Q: The target is a PD-(D/E)XK nuclease domain-containing protein from Myxococcota, possibly just one domain of it: MSGHDYRDSIAAYVLTNFGAHGLLVYKEVPLGTTIIGKRRRIDVLVRSKASGQALGIECKYQSTSGTTDEKIPYALQDLEAMWIPGCLAYAGSGWSTGVLHTLEGSRLAVRCEPDAKLARTKATEELDHVIASVFGLWDLVLPERCLVKPDGQQLTLPGSPLARAKPTKPASSKKTTG

The starting design is a 76-residue minibinder: MREEYLESLKGNGHYDKEQAEILDAGYEYYKNASPEERERKIKAMQELIKFAENSDDPEDKKDLEEYKLALKIMEE

Modelled complex:
């Protein structure tokens, strides 16, 4: 998988899973500048149609050791400095141990490896959470079974005997039948 | 969003309208971020400025004045 293929897979993944929920996805923002006027391109830019809120995603794939390792600290610094939210999506087996520790310890970096079906999986979960956080799409990514119900249904909390007996979804204050 | 900063960039021809709208939304995000997140972003911008000032690569220096203006806005 090349770096272009990886960027394309991230863009396609986001479009497939979130495009119907009001998000626009751009690749290689064609203006040649970053959000704050830098000439650096953003690999993938996600923008809400409704709010105008945006997320910049840098995509780093490394199957073998290379100069990409040297750029990670600057990439994270660039993303942190942006006025819009940013994250670094990474995959591949070529990262040095020290760079992996940096990536795994950074709040801005997510490991993300979409499969050919572009389905939501554990391998894309961290990116799903970033998108949900930025755009307010938690209903799409959080499991209904973990929802704590309103007062008077406290016995359905996790760890209670009743919590294991098919808790109902309390969205809009209605008890939902399956 | 700092309207003066935005108008300066539009007047110089550096940004089109869509980029300016994205920057404006980004400034609103920054302004509403926690003090801790704002401090992290300020520090990151200071480090980018330091890197650009010390770089031998002319491409790194092209954005230096825009970084400095952005930092000034972030600190206001």

Where do they meet?

A: Mainly along the target helix from Y74 to A81, the following loop with W83, another loop around I36, and a strand bearing R47. Structures and binding outcomes here all come from computer prediction, not experiment. Each step makes swaps in the parent, the best binder so far.

Q: Step one is Y27A+E59S. Y27 rests against target W83, while E59 has no steady partner. What happens?

A: Predicted binding is much weaker, with no reliable placement on the target. Alanine probably leaves the tryptophan's broad ring poorly covered, though E59S may contribute.

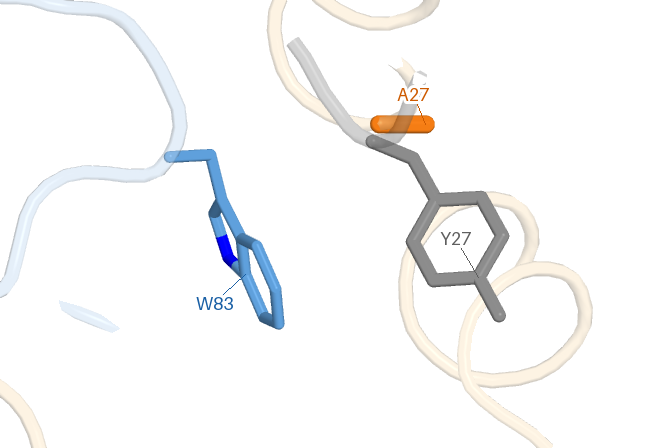
Y27A beside target W83, with the old side chain gray, the new one orange and target residues blue. Dashes in these pictures mark polar contacts in a single prediction; a bond that most other predictions lack is treated as absent in the text.

Q: What about I22K+R40E? I22 lies against target R47. R40 forms a salt bridge with target E80, close to the positive target R107.

A: The variant is a poorer predicted binder and sits differently. K22 meets target G37, and E40 has no lasting contact. Both swaps plausibly introduce repulsion, from target R47 and E80 respectively.

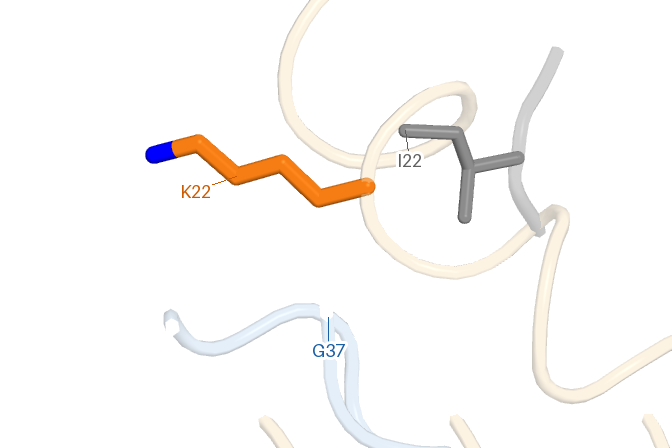
I22K with target G37.

Q: In K41Y+E47T, K41 hydrogen-bonds to the backbone of target E80 and M82, and E47 touches target Q77. The result?

A: The pair is predicted to weaken binding sharply, leaving the docking uncertain. Lysine's amine suits backbone carbonyls at a helix end, and tyrosine may be a poor substitute.

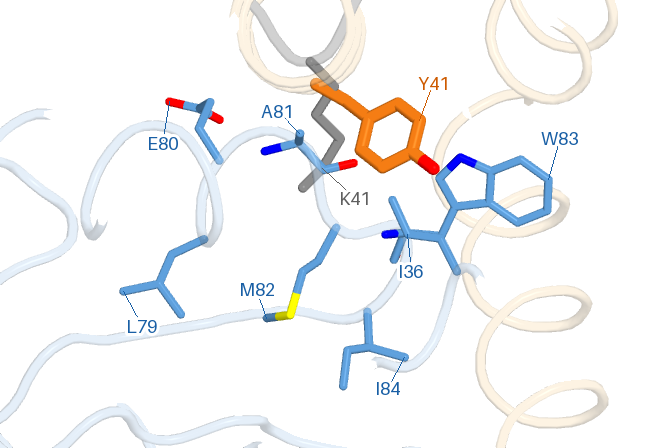
K41Y near target E80, M82 and W83.

Q: And Q19W+M74N? Q19 grazes target L31, and M74 leans on target W83.

A: This is expected to be a far weaker binder, with no dependable binding mode. Tryptophan could crowd the surface, while asparagine gives up methionine's nonpolar contact.

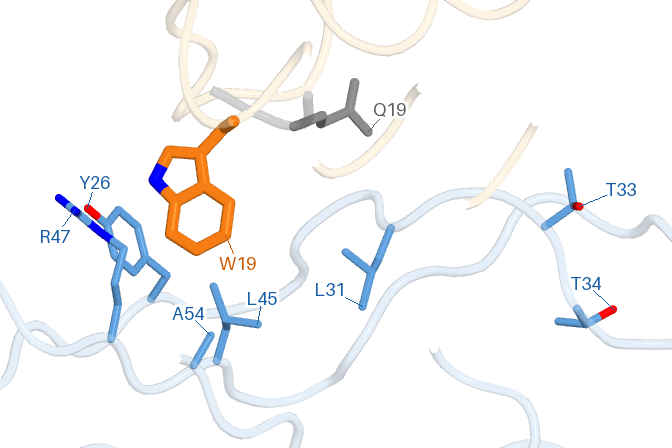
Q19W near target L31, T33 and T34.

Q: R40H+K41L changes the neighbors that grip target E80 and M82. How does it fare?

A: Predicted binding is far weaker, and the complex cannot be modelled with confidence. Histidine is shorter and mostly neutral, and leucine's side chain cannot hydrogen-bond, so both polar links are probably lost.

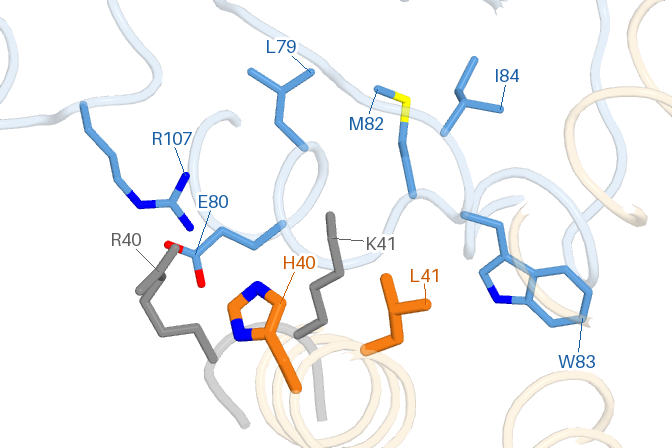
R40H+K41L near target E80, M82 and R107.

Q: Next is Y15W+Y27D. Loop residue Y15 has no regular partner, and Y27 covers target W83.

A: It is a poorer predicted binder. W15 reaches target V29, but D27 only brushes target W83. The binder shifts, its R2 gaining target I35 while its L23 and I73 lose target I35 and W83. Like alanine, aspartate seems too small to replace the ring.

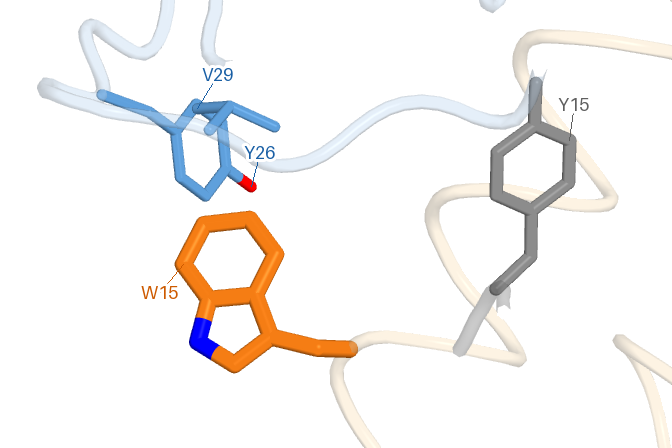
Y15W with target Y26 and V29.

Q: Q19Y+Y30E alters residues lightly touching target L31 and W83, respectively. Does that matter?

A: The swaps are predicted to weaken binding greatly, and no clear docking emerges. A charge beside the tryptophan or bulk at binder position 19 could be responsible.

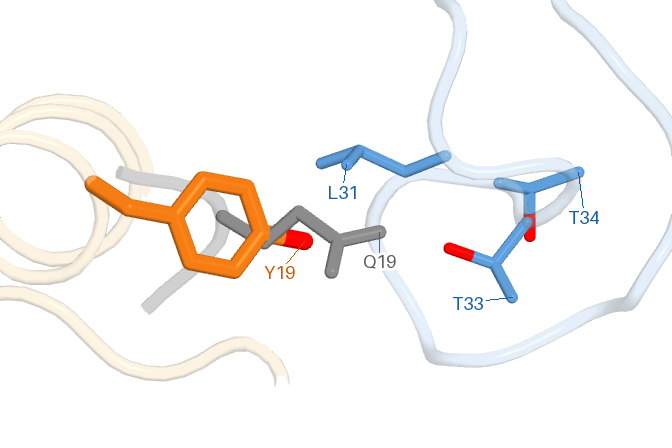
Q19Y near target L31, T33 and T34.

Q: What of Q19N+L48H? Q19 skims target L31, and L48 nestles against target Q77 and D78.

A: Predicted binding is weaker. N19 contacts target L31 and hydrogen-bonds to target P30's backbone, while H48 meets target D78 and A81. Binder Y67 gains target G37, but binder I22 loses target R47. The new hydrogen bond apparently cannot offset a poorer fit elsewhere.

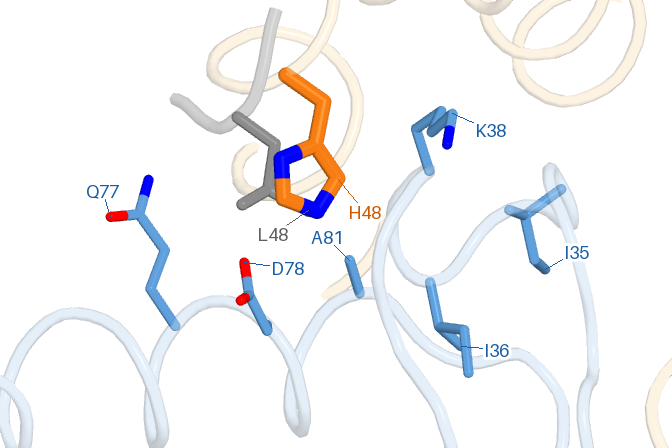
L48H near target Q77, D78 and A81.

Q: Y30I+L48Y replaces a slight contact with target W83 and the leucine on target Q77 and D78. What follows?

A: A much poorer predicted binder, whose position is unresolved. Tyrosine may be too large for leucine's place, although Y30I could also hurt.

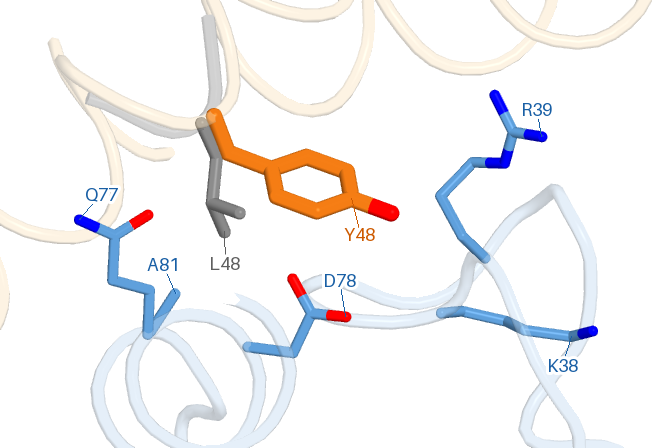
L48Y near target Q77, D78 and A81.

Q: Now Y15L+D63K. Y15 lacks a steady contact, and D63 lies against target K38.

A: Together they are predicted to strengthen binding, so this becomes the parent. L15 just reaches target G37, and K63 has no stable partner. These contacts do not explain the gain.

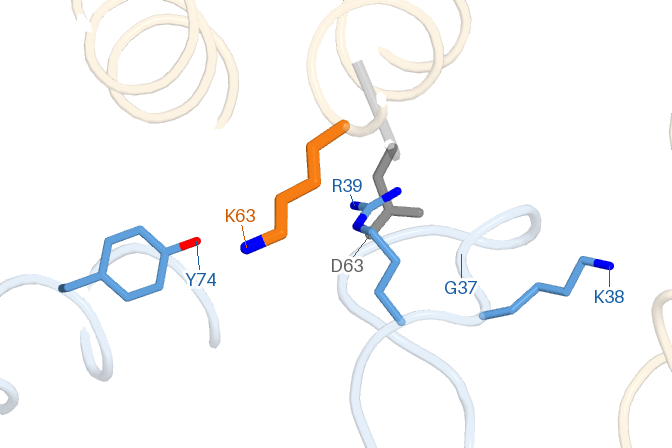
D63K near target K38, R39 and Y74.

Q: A44N+K63D changes the alanine against target E80 and A81 and returns the unengaged K63 to aspartate. And then?

A: Predicted binding is much weaker, with no trustworthy arrangement. The starting design docks with D63, so suspicion falls on asparagine crowding a tight spot.

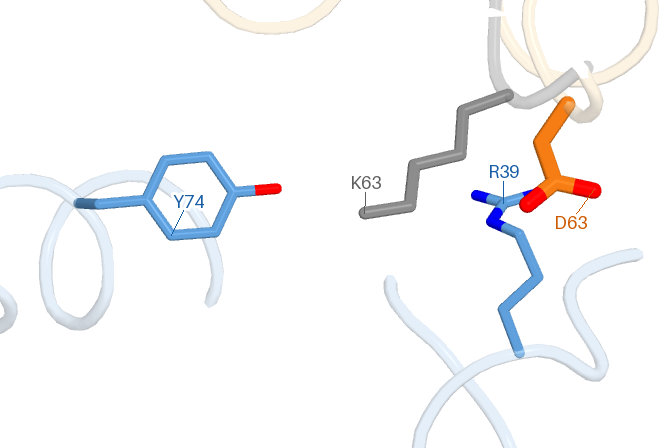
K63D near target R39 and Y74.

Q: How about L9I+L48A? In this parent, L9 touches target I36, and L48 spans target Y74, Q77 and D78.

A: The variant is expected to be a weaker binder. I9 merely grazes target T34, and A48 has no steady contact. Both swaps seem to loosen the packing.

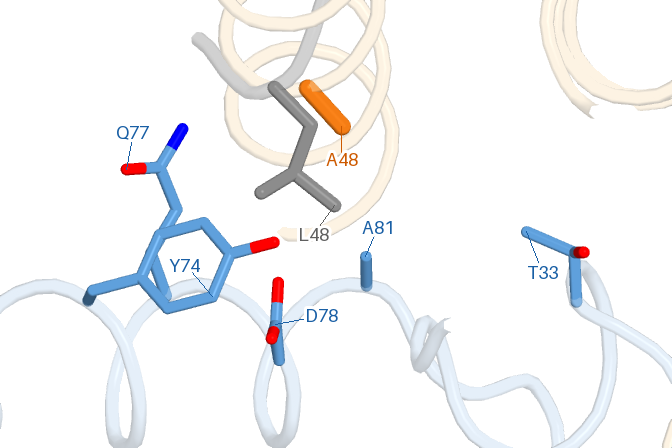
L48A near target Y74, Q77 and D78.

Q: L48E+F51W changes that same leucine and the phenylalanine against target Y74. Where does that lead?

A: To a far poorer predicted binder that cannot be placed reliably. Glutamate would face the like charge of target D78, and tryptophan may add too much bulk.

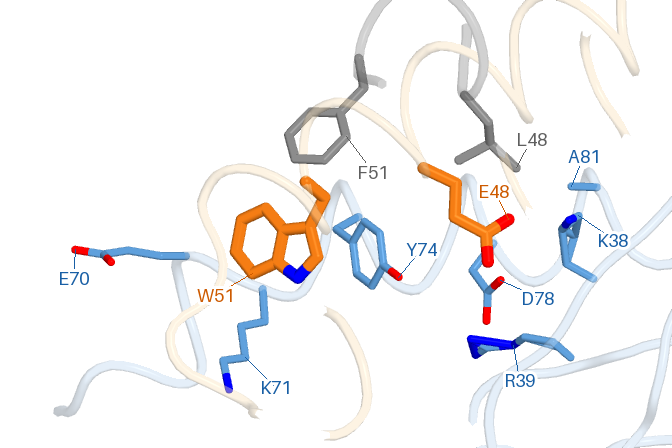
L48E+F51W near target Y74, D78 and A81.

Q: In A25Q+F51V, A25 hardly reaches target G52, while F51 rests on target Y74. The outcome?

A: Predicted binding is stronger, and both swaps carry forward. The binder shifts, with Q25 lying against target G52 and Q53 and hydrogen-bonding to the latter. V51 only skims target Y74. Glutamine's reach is a plausible benefit, though the swaps are not separated.

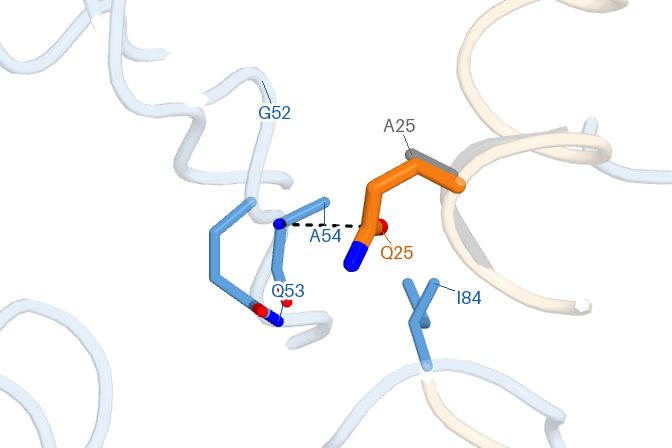
A25Q with target G52, Q53 and A54.

Q: Then Q25A+E47R, replacing that glutamine and the glutamate touching target Q77?

A: This is predicted to weaken binding. R47 of the binder keeps target Q77, but A25 retains just a faint touch on target G52. As the binder moves, its I22 loses target L31 and its L48 loses target Y74. That fits a useful role for Q25 without isolating it.

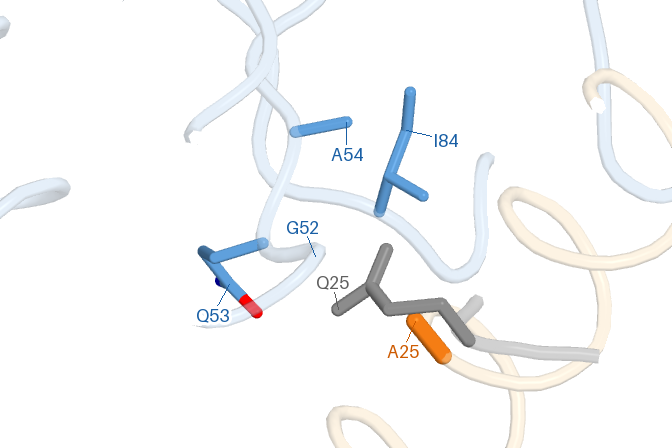
Q25A with target G52, Q53 and A54.

Q: Consider E18R+L23M. E18 hydrogen-bonds to target Y26 and forms a salt bridge with target R47. L23 now contacts target W83.

A: It is expected to be a much weaker binder. R18 still touches target Y26, but without the hydrogen bond, and sits close to target R47, so repulsion likely replaces attraction. M23 meets target I35 instead of W83, and binder Q25 loses target Q53.

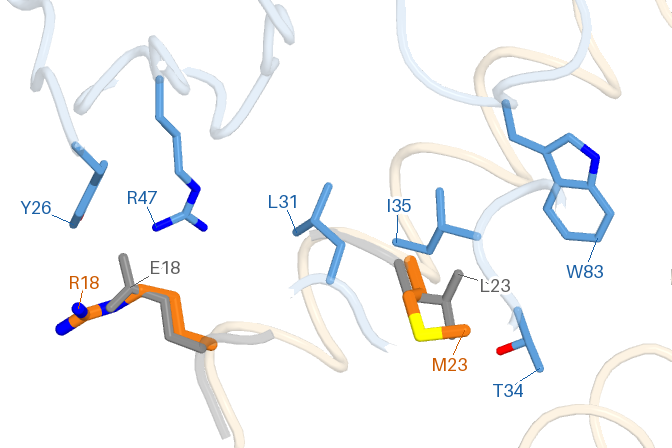
E18R+L23M near target Y26, I35, R47 and W83.

Q: What about K41E+E47A, at the backbone link to target E80 and M82 and the contact with target Q77?

A: Predicted binding is far weaker, and the docking is indeterminate. Glutamate cannot donate hydrogen bonds to carbonyls. Every K41 replacement fares badly, though each comes with another swap.

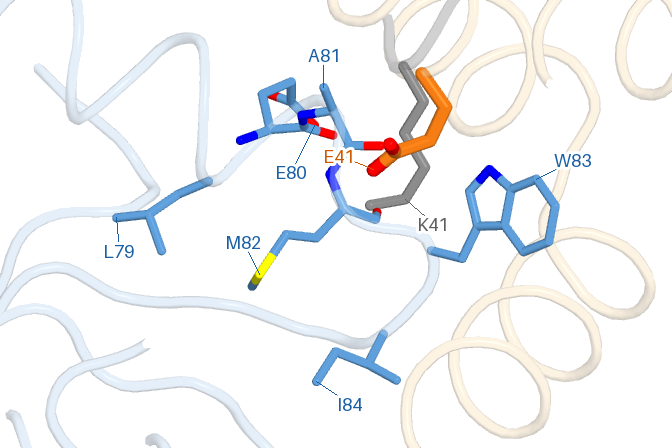
K41E near target E80, M82 and W83.

Q: And R2Y+L69I, where neither old residue holds a steady target contact?

A: It is a better predicted binder and is kept. Y2 settles against target W83, I69 stays unengaged, and binder E66 loses target T33. Extra aromatic packing may explain the gain, though I69 could act indirectly.

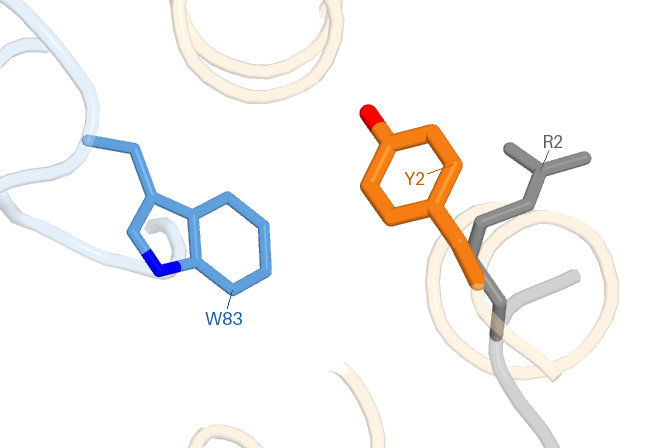
R2Y beside target W83.

Q: Which design comes out best overall?

A: That last one, carrying R2Y+Y15L+A25Q+F51V+D63K+L69I. It has a confidently modelled interface and is expected to be a far stronger binder than the start: MYEEYLESLKGNGHLDKEQAEILDQGYEYYKNASPEERERKIKAMQELIKVAENSDDPEDKKKLEEYKIALKIMEE

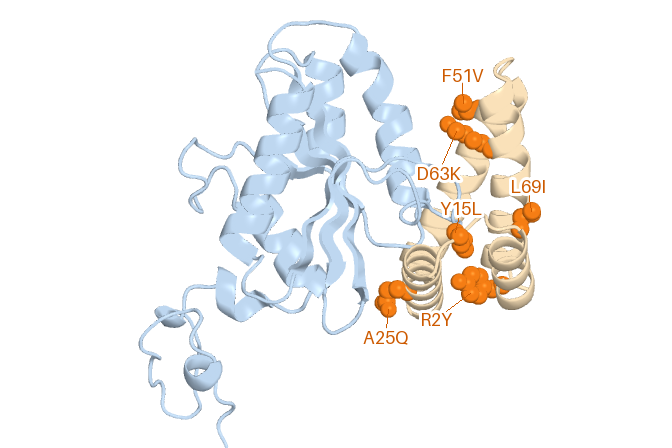
The final complex, with the target pale blue, the binder pale orange and side chains that differ from the start as orange spheres.

Q: What does this target want from a binder?

A: The predictions favor aromatic and nonpolar side chains around target W83, supplied by binder Y2, L23, Y27, Y30, I73 and M74. Along the target helix, they favor a small residue at binder position 44 and leucine at 48, with R40 pairing with target E80 and K41 bonding to the backbone. Binder Q25 offers a hydrogen bond to target Q53.

They disfavor small or charged replacements around target W83, large rings at binder positions 19 and 48, positive charge facing target R47, and negative charge facing target D78 or E80. Since the swaps all come in pairs, each preference remains an inference.